Engineer: How does a nanobody hold on to a largely helical surface crowded with glutamates, whose charges are costly to take out of water? The target is a DUF768 domain-containing protein from Actinomycetota.

Target sequence: MSTSPDIAGKTEDRLIGFISKWLGRHMGNEELRRQIAGSGTEGLSPGQVEAVEELAEELDRVAPGERGHVEMVARETVEVLALGE

Starting nanobody: QVQLVESGGGLVQAGDSLRLSCAASGRTFNIRTMAWFRQAPGKEREFVAAISLRDGNTYYADSVRGRFTISKDNAKNTVNLRMNSLKSEDTAIYYCAARDFRFRRRRSEDSIFDYWGQGTQVTVSS

Predicted structure:
């Protein structure tokens, strides 16, 4: 959990929402990447920032529409955002 | 600190099945995910399958979904890849990889997987 709970809580919830939509196939890779960039990581813990940045990088590495291991990274990122690691 | 050793590769015919195993040794306490990647000649290494050791969730590349099954051995940090209905396109070196729950590193050359095996060759003749 970050030391700025109001800002961190909104950022965590927003990102969890976007990532969950992607996991549910209601959002494509490019759109998720844009929503991550637009949300930013203000207020997140260093571990949470690393997880979000890792997901963003993996989204950039895969072919358009490819999911593969990115689903694994996305689930891990949601866990880190929810648990405050 | 972690060593991964693949086994089970070989030469088979299209339509055959093959089972790969990956055994992890060393300081394996923190390994949270194990995965298989493959690299065919002249191609980039690609994801094949992964399994979370914590919750058992599995993940597959679209090209192998329905044909390959990743599973873990409950007794050890060992994972298996059962490959059914093999095609010539599955010919590749198959690498085992492992992800430590404490590492969340990002580099252009680095993978999200911290440890890699040396690979085992799978060749599918048509």
């Amino acid at each position: 959990m970050s030391t700025s709970p109001d800002i961190a809580g909104k950022t965590e919830d927003r990102l969890i929402g976007f990532i969950s939509k992607w996991l549910g196939r209601h959002m494509g890779n490019e759109e998720l990447r844009r929503q991550i960039a637009g949300s930013g990581t203000e207020g997140l813990s260093p571990g949470q920032v690393e997880a979000v940045e890792e997901l963003a990088e993996e989204l950039d590495r895969v072919a358009p529409g490819e999911r593969g291991h990115v689903e694994m990274v996305a689930r891990e990122t949601v866990e880190v955002l929810a648990l405050g690691e | 600190q972690v060593q991964l050793v693949e086994s089970g590769g070989g030469l088979v015919q299209a339509g055959d099945s093959l089972r790969l195993s990956c055994a992890a040794s060393g300081r394996t306490f923190n390994i949270r995910t194990m995965a298989w990647f493959r690299q065919a000649p002249g191609k980039e290494r690609e994801f094949v399958a992964a399994i979370s050791l914590r919750d058992g969730n599995t993940y597959y590349a679209d090209s192998v979904r329905g044909r390959f099954t990743i599973s873990k051995d409950n007794a050890k940090n060992t994972v298996n890849l059962r490959m059914n209905s093999l095609k010539s396109e599955d010919t590749a070196i198959y690498y085992c990889a492992a992800r430590d729950f404490r590492f969340r590193r990002r580099r252009s050359e680095d993978s999200i997987f911290d440890y890699w095996g040396q690979g085992t060759q799978v060749t599918v003749s048509s």

Analyst: Any carboxylate it covers needs a polar partner. All structures and outcomes here are predictions from a model, with no binding measurements behind them. Numbering runs sequentially along each chain, without an antibody scheme. The starting design, our first reference, has no reliable placement on the target.

Engineer: What happens with Arg106 to Gln, Arg107 to Leu and Asp110 to Ser, in the binder's CDR3?

Analyst: The calculation disfavors this variant. Neither design docks convincingly, so contacts cannot explain it, though losing positive charge may be unhelpful against an acidic surface.

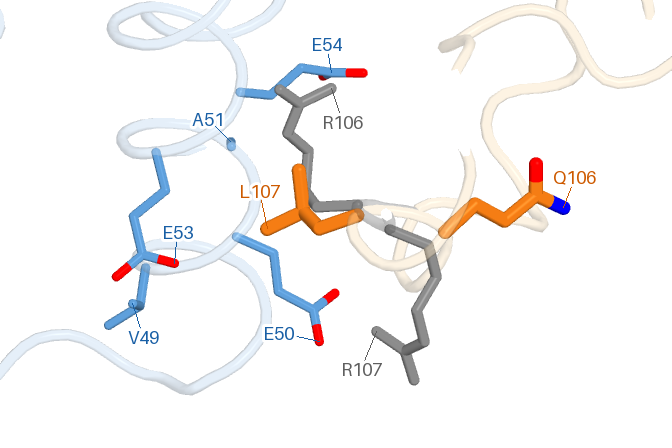
Arg106 to Gln and Arg107 to Leu near target Glu50, Glu53 and Glu54, with the old binder laid onto the new pose (old side chains gray, new orange, target residues blue). Throughout, dashed lines are the polar contacts of just the one model drawn; the text counts only contacts that most of the models share.

Engineer: And Asn57 to Asp in CDR2, with Arg106 to Asn and Asp110 to Trp?

Analyst: This is also disfavored. The placement remains uncertain, leaving no contacts to compare.

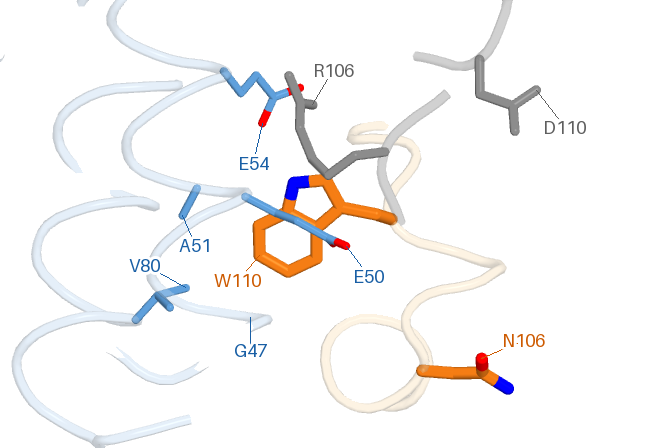
Arg106 to Asn and Asp110 to Trp near target Glu50, Glu54 and Val80, with the old binder laid onto the new pose.

Engineer: What about Glu109 to Ser and Phe113 to Tyr, both in CDR3?

Analyst: The pair is favored and becomes the reference. A defined pose appears, with Tyr113 lying against target His69 and hydrogen-bonding to it, which phenylalanine's side chain cannot do. Ser109 makes no lasting contact, but shedding a negative charge could also help.

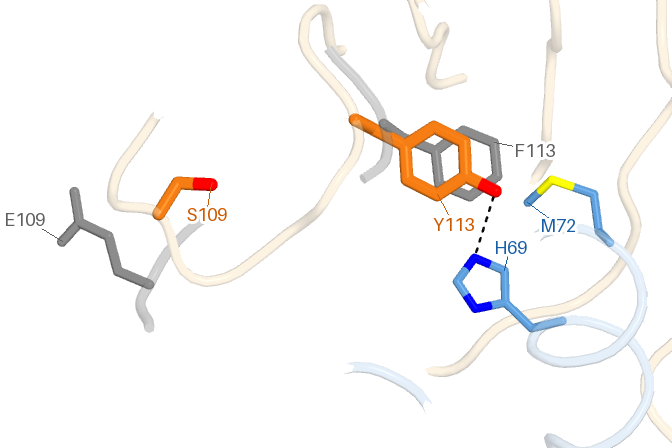
Phe113 to Tyr and Glu109 to Ser, with target His69 and Met72.

Engineer: How does Tyr59 to His in CDR2 fare alongside Ser109 to Lys?

Analyst: The calculation strongly disfavors it. In the reference, Tyr59 rests against target Glu71, Met72 and Arg75; the variant has no dependable pose. A smaller, more polar ring may cover that patch poorly, although Lys109 could share responsibility.

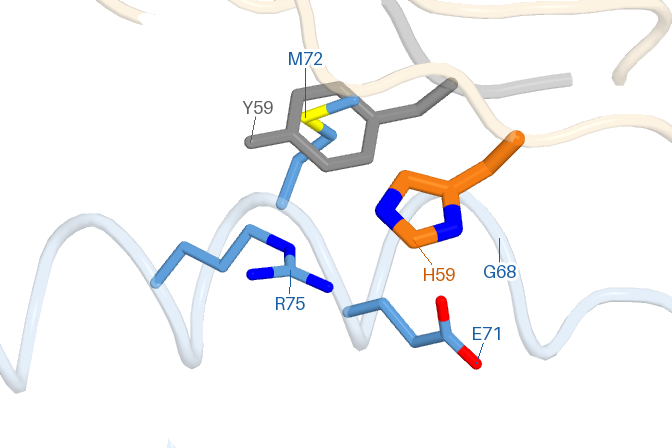
Tyr59 to His, with target Glu71, Met72 and Arg75.

Engineer: And Phe101 to Ile alone, in CDR3?

Analyst: The calculation is indifferent, so the reference stays. Neither side chain touches the target consistently, suggesting the ring is dispensable.

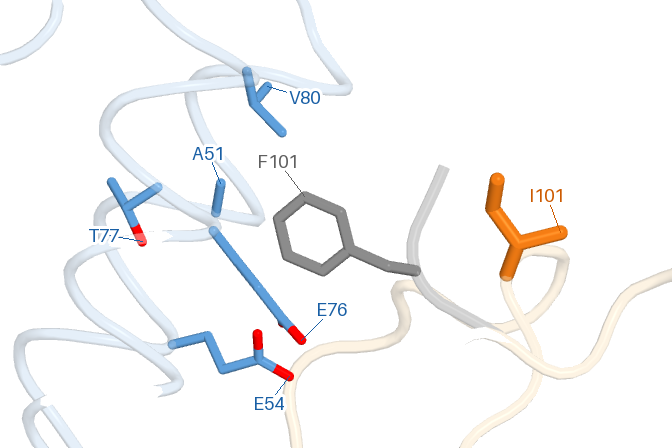
Phe101 to Ile, with target Glu54, Glu76 and Val80.

Engineer: Suppose Arg99 to Met joins Tyr113 to Thr in CDR3.

Analyst: That is heavily disfavored. Arg99 forms salt bridges with target Glu54 and Glu76, which neutral methionine cannot, and threonine lacks the ring that meets target His69. Either loss could explain why the pose becomes uncertain.

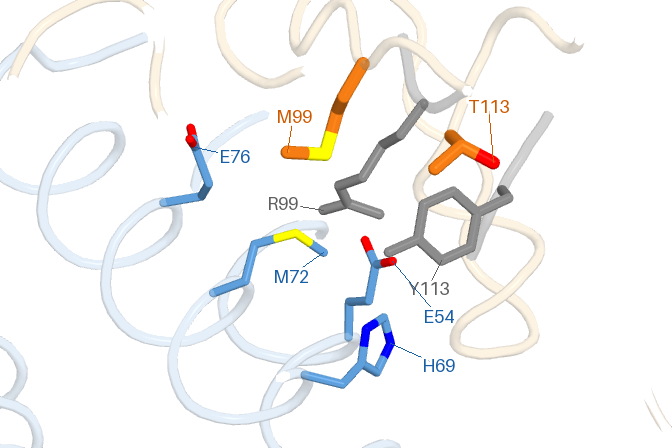
Arg99 to Met and Tyr113 to Thr, with target Glu54, His69 and Glu76.

Engineer: What of Tyr59 to Glu with Ser111 to Asn in CDR3?

Analyst: It is disfavored by a wide margin, and no clear pose survives. Ser111 has no persistent target contact to lose, so I suspect position 59, where an acid replaces the packing ring beside target Glu71.

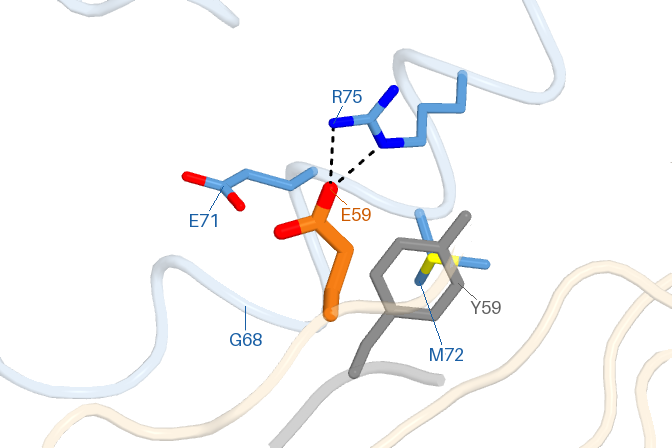
Tyr59 to Glu, with target Glu71, Met72 and Arg75.

Engineer: And Ser111 to Gly with Tyr113 to Phe?

Analyst: The calculation disfavors these replacements, and the docking turns unreliable. Phenylalanine keeps the ring but lacks the hydroxyl for target His69. That hints that the hydrogen bond matters, though glycine may also loosen the loop.

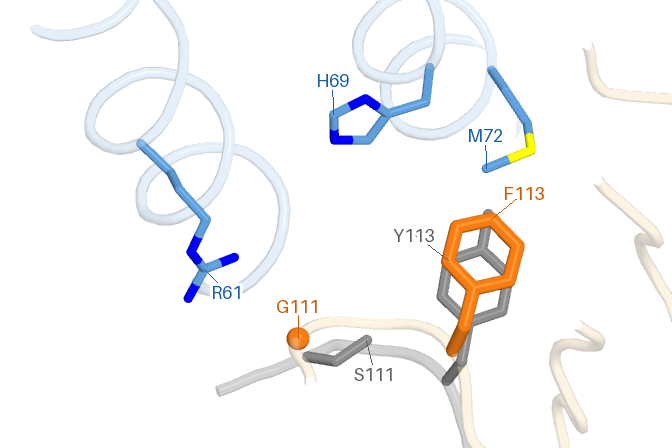
Tyr113 to Phe and Ser111 to Gly, with target Arg61, His69 and Met72.

Engineer: How about Thr33 to Arg in CDR1, plus Asp110 to Pro?

Analyst: This variant is strongly disfavored and has no settled pose. Thr33 touches target Met72 and hydrogen-bonds to target Glu76, while Asp110 has a backbone hydrogen bond with target Arg61. Arginine may fit badly despite its charge, or proline may distort CDR3.

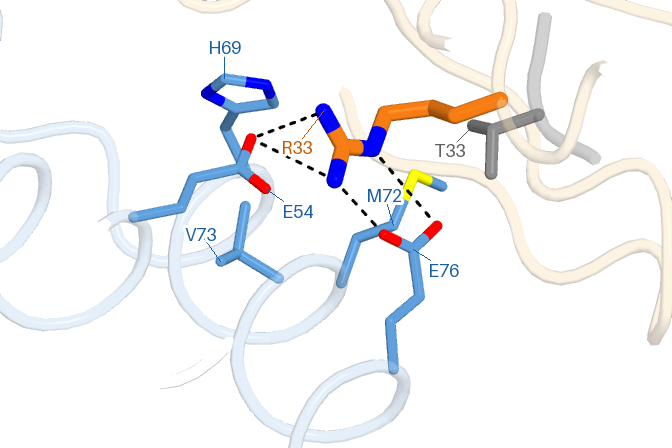
Thr33 to Arg, with target Met72 and Glu76.

Engineer: What do Ala50 to Leu and Tyr59 to Ser do in CDR2?

Analyst: They are disfavored together, with the placement again in doubt. Ala50 only grazes target Met72, and enlarging it apparently cannot make up for removing Tyr59's ring. Leucine might itself crowd the interface.

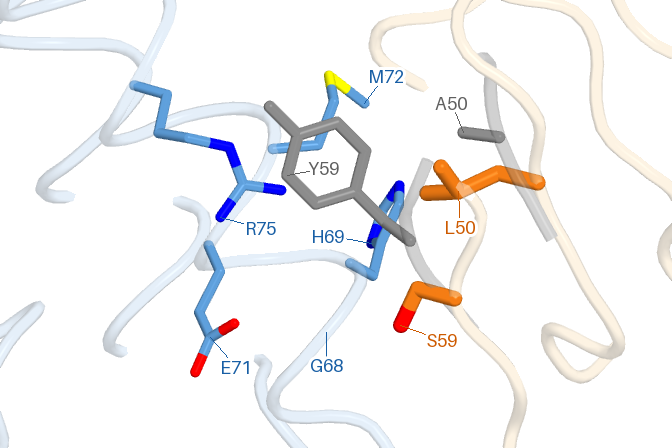
Tyr59 to Ser and Ala50 to Leu, with target Glu71, Met72 and Arg75.

Engineer: And Thr33 to Met with Tyr113 to Gln?

Analyst: The calculation disfavors that sharply, and no trustworthy pose remains. Methionine lacks Thr33's hydroxyl for target Glu76; glutamine can hydrogen-bond but offers target His69 no aromatic face. The two effects cannot be separated.

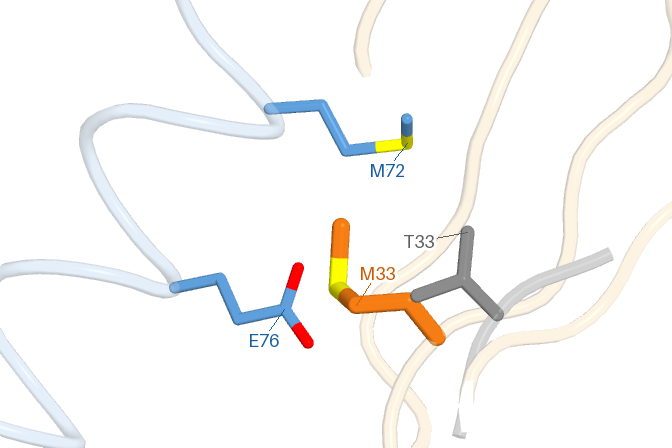
Thr33 to Met, with target Met72 and Glu76.

Engineer: What about Asn57 to Ile with Asp110 to Ser?

Analyst: This is favored, and both carry into the new reference. Asn57's slight touch on target Arg75 disappears, and position 110 goes from a backbone hydrogen bond with target Arg61 to a glancing contact. Those losses do not explain the gain; removing another acid might.

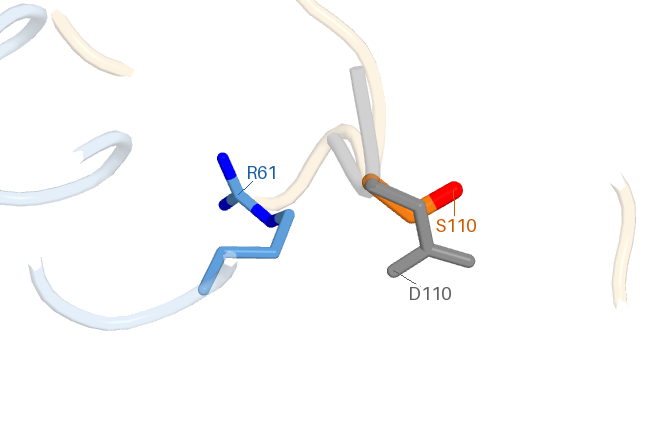
Asp110 to Ser, with target Arg61.

Engineer: Now take Tyr59 to His, with Arg105 to Tyr and Ile112 to Leu in CDR3.

Analyst: The trio is strongly disfavored and loses the defined pose. In the reference, Tyr59 covers target Gly68, Glu71, Met72 and Arg75, Ile112 leans on target His69, and Arg105 brushes target Glu50. Every variant replacing Tyr59 fares worse, which suggests it matters, though none changes it alone.

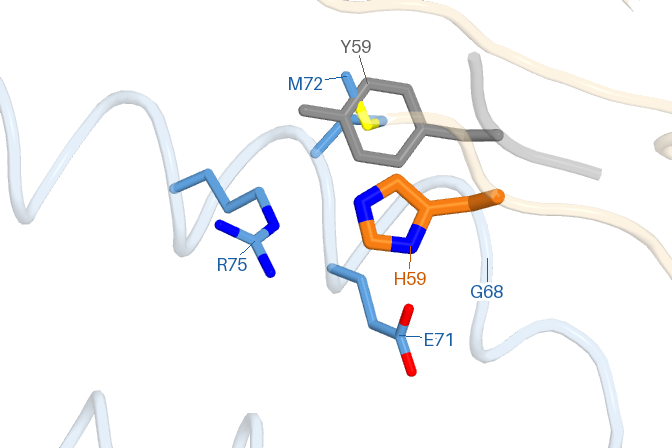
Tyr59 to His, with target Gly68, Glu71, Met72 and Arg75.

Engineer: And Thr33 to Tyr by itself?

Analyst: The calculation strongly favors it, making it the reference. Tyr33 keeps the contact with target Met72 but drops threonine's hydrogen bond to target Glu76. Meanwhile, the binder's framework Asp62 gains packing and a backbone hydrogen bond with target Glu66. A broad ring plausibly seats against methionine better than threonine does, or than the flexible arginine and methionine tried earlier with other replacements.

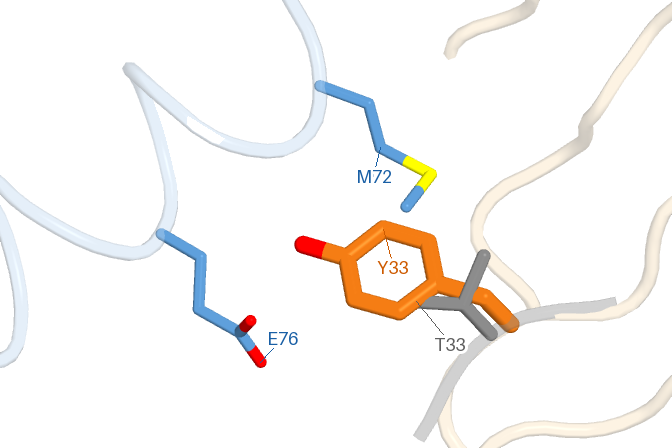
Thr33 to Tyr, with target Met72 and Glu76.

Engineer: What does Phe103 to Lys do in CDR3?

Analyst: It is neither favored nor disfavored, and the reference stands. Neither residue engages the target steadily, so positive charge without a partner seems to add little.

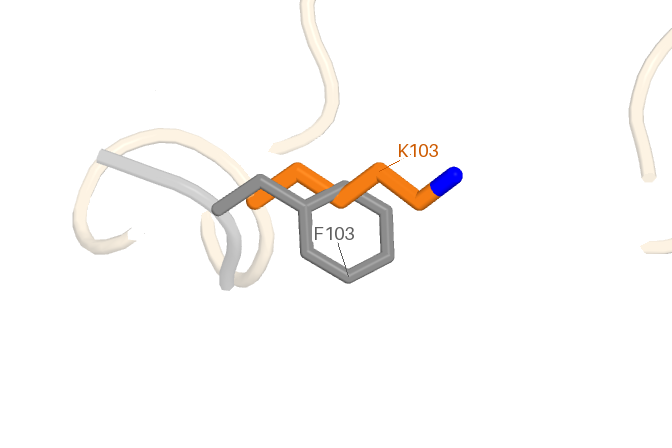
Phe103 to Lys, with no target residue close enough to draw.

Engineer: And the binder's Ser52 to Asp and Arg54 to Ser in CDR2, with Phe103 to Pro?

Analyst: The combination is favored and becomes the reference. None of the new residues holds a target contact, and Arg54's salt bridge to target Glu79 is lost. However, the binder's Tyr33 now packs and hydrogen-bonds with target Glu76, and its Arg102 gains a salt bridge to target Glu50. The loops may settle differently, but no single replacement can take credit.

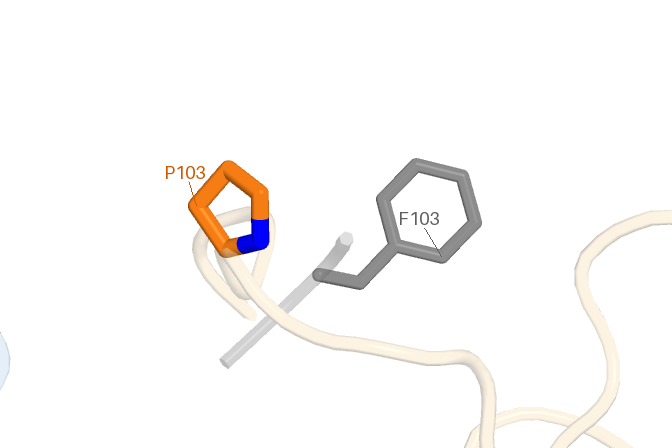
Phe103 to Pro, with the old binder laid onto the new pose and no target residue close enough to draw.

Engineer: Which design is best overall?

Analyst: That one, which the calculation favors far above the start and places with confidence. It carries Tyr33, Asp52, Ser54, Ile57, Pro103, Ser109, Ser110 and Tyr113.

Final sequence: QVQLVESGGGLVQAGDSLRLSCAASGRTFNIRYMAWFRQAPGKEREFVAAIDLSDGITYYADSVRGRFTISKDNAKNTVNLRMNSLKSEDTAIYYCAARDFRPRRRRSSSSIYDYWGQGTQVTVSS

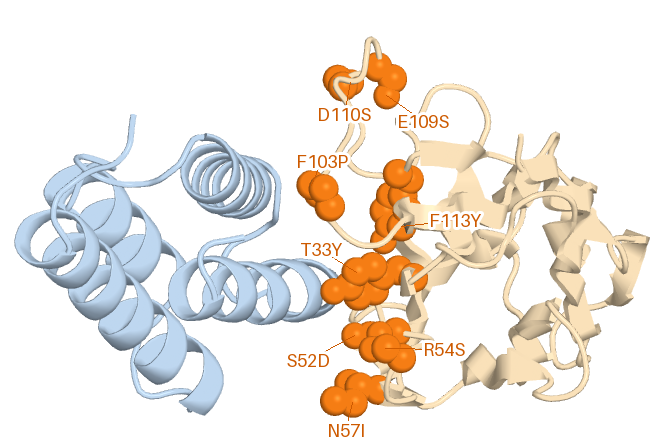
The final complex, with the target pale blue, the binder pale orange and side chains differing from the start as orange spheres.

Engineer: So what does this target want from a binder?

Analyst: The predictions favor arginines that reach its glutamates. The binder's Arg99, Arg102 and Arg104 together pair with target Glu50, Glu54 and Glu76, and its Arg32 pairs with target Glu79. They also favor rings on the neighboring patch: binder Tyr33 and Tyr59 against target Met72, and binder Phe47 and Tyr113, helped by Ile112, against target His69. Tyrosine suits positions 33 and 113 because it can both pack and hydrogen-bond, to target Glu76 and His69 respectively.

Binder positions 101 and 103 appear tolerant, and the favored designs shed acids at 109 and 110. Avoid replacing Tyr59 or Tyr113, neutralizing Arg99, or adding positive charge with no partner in reach, bearing in mind that most of these cautions rest on combined replacements.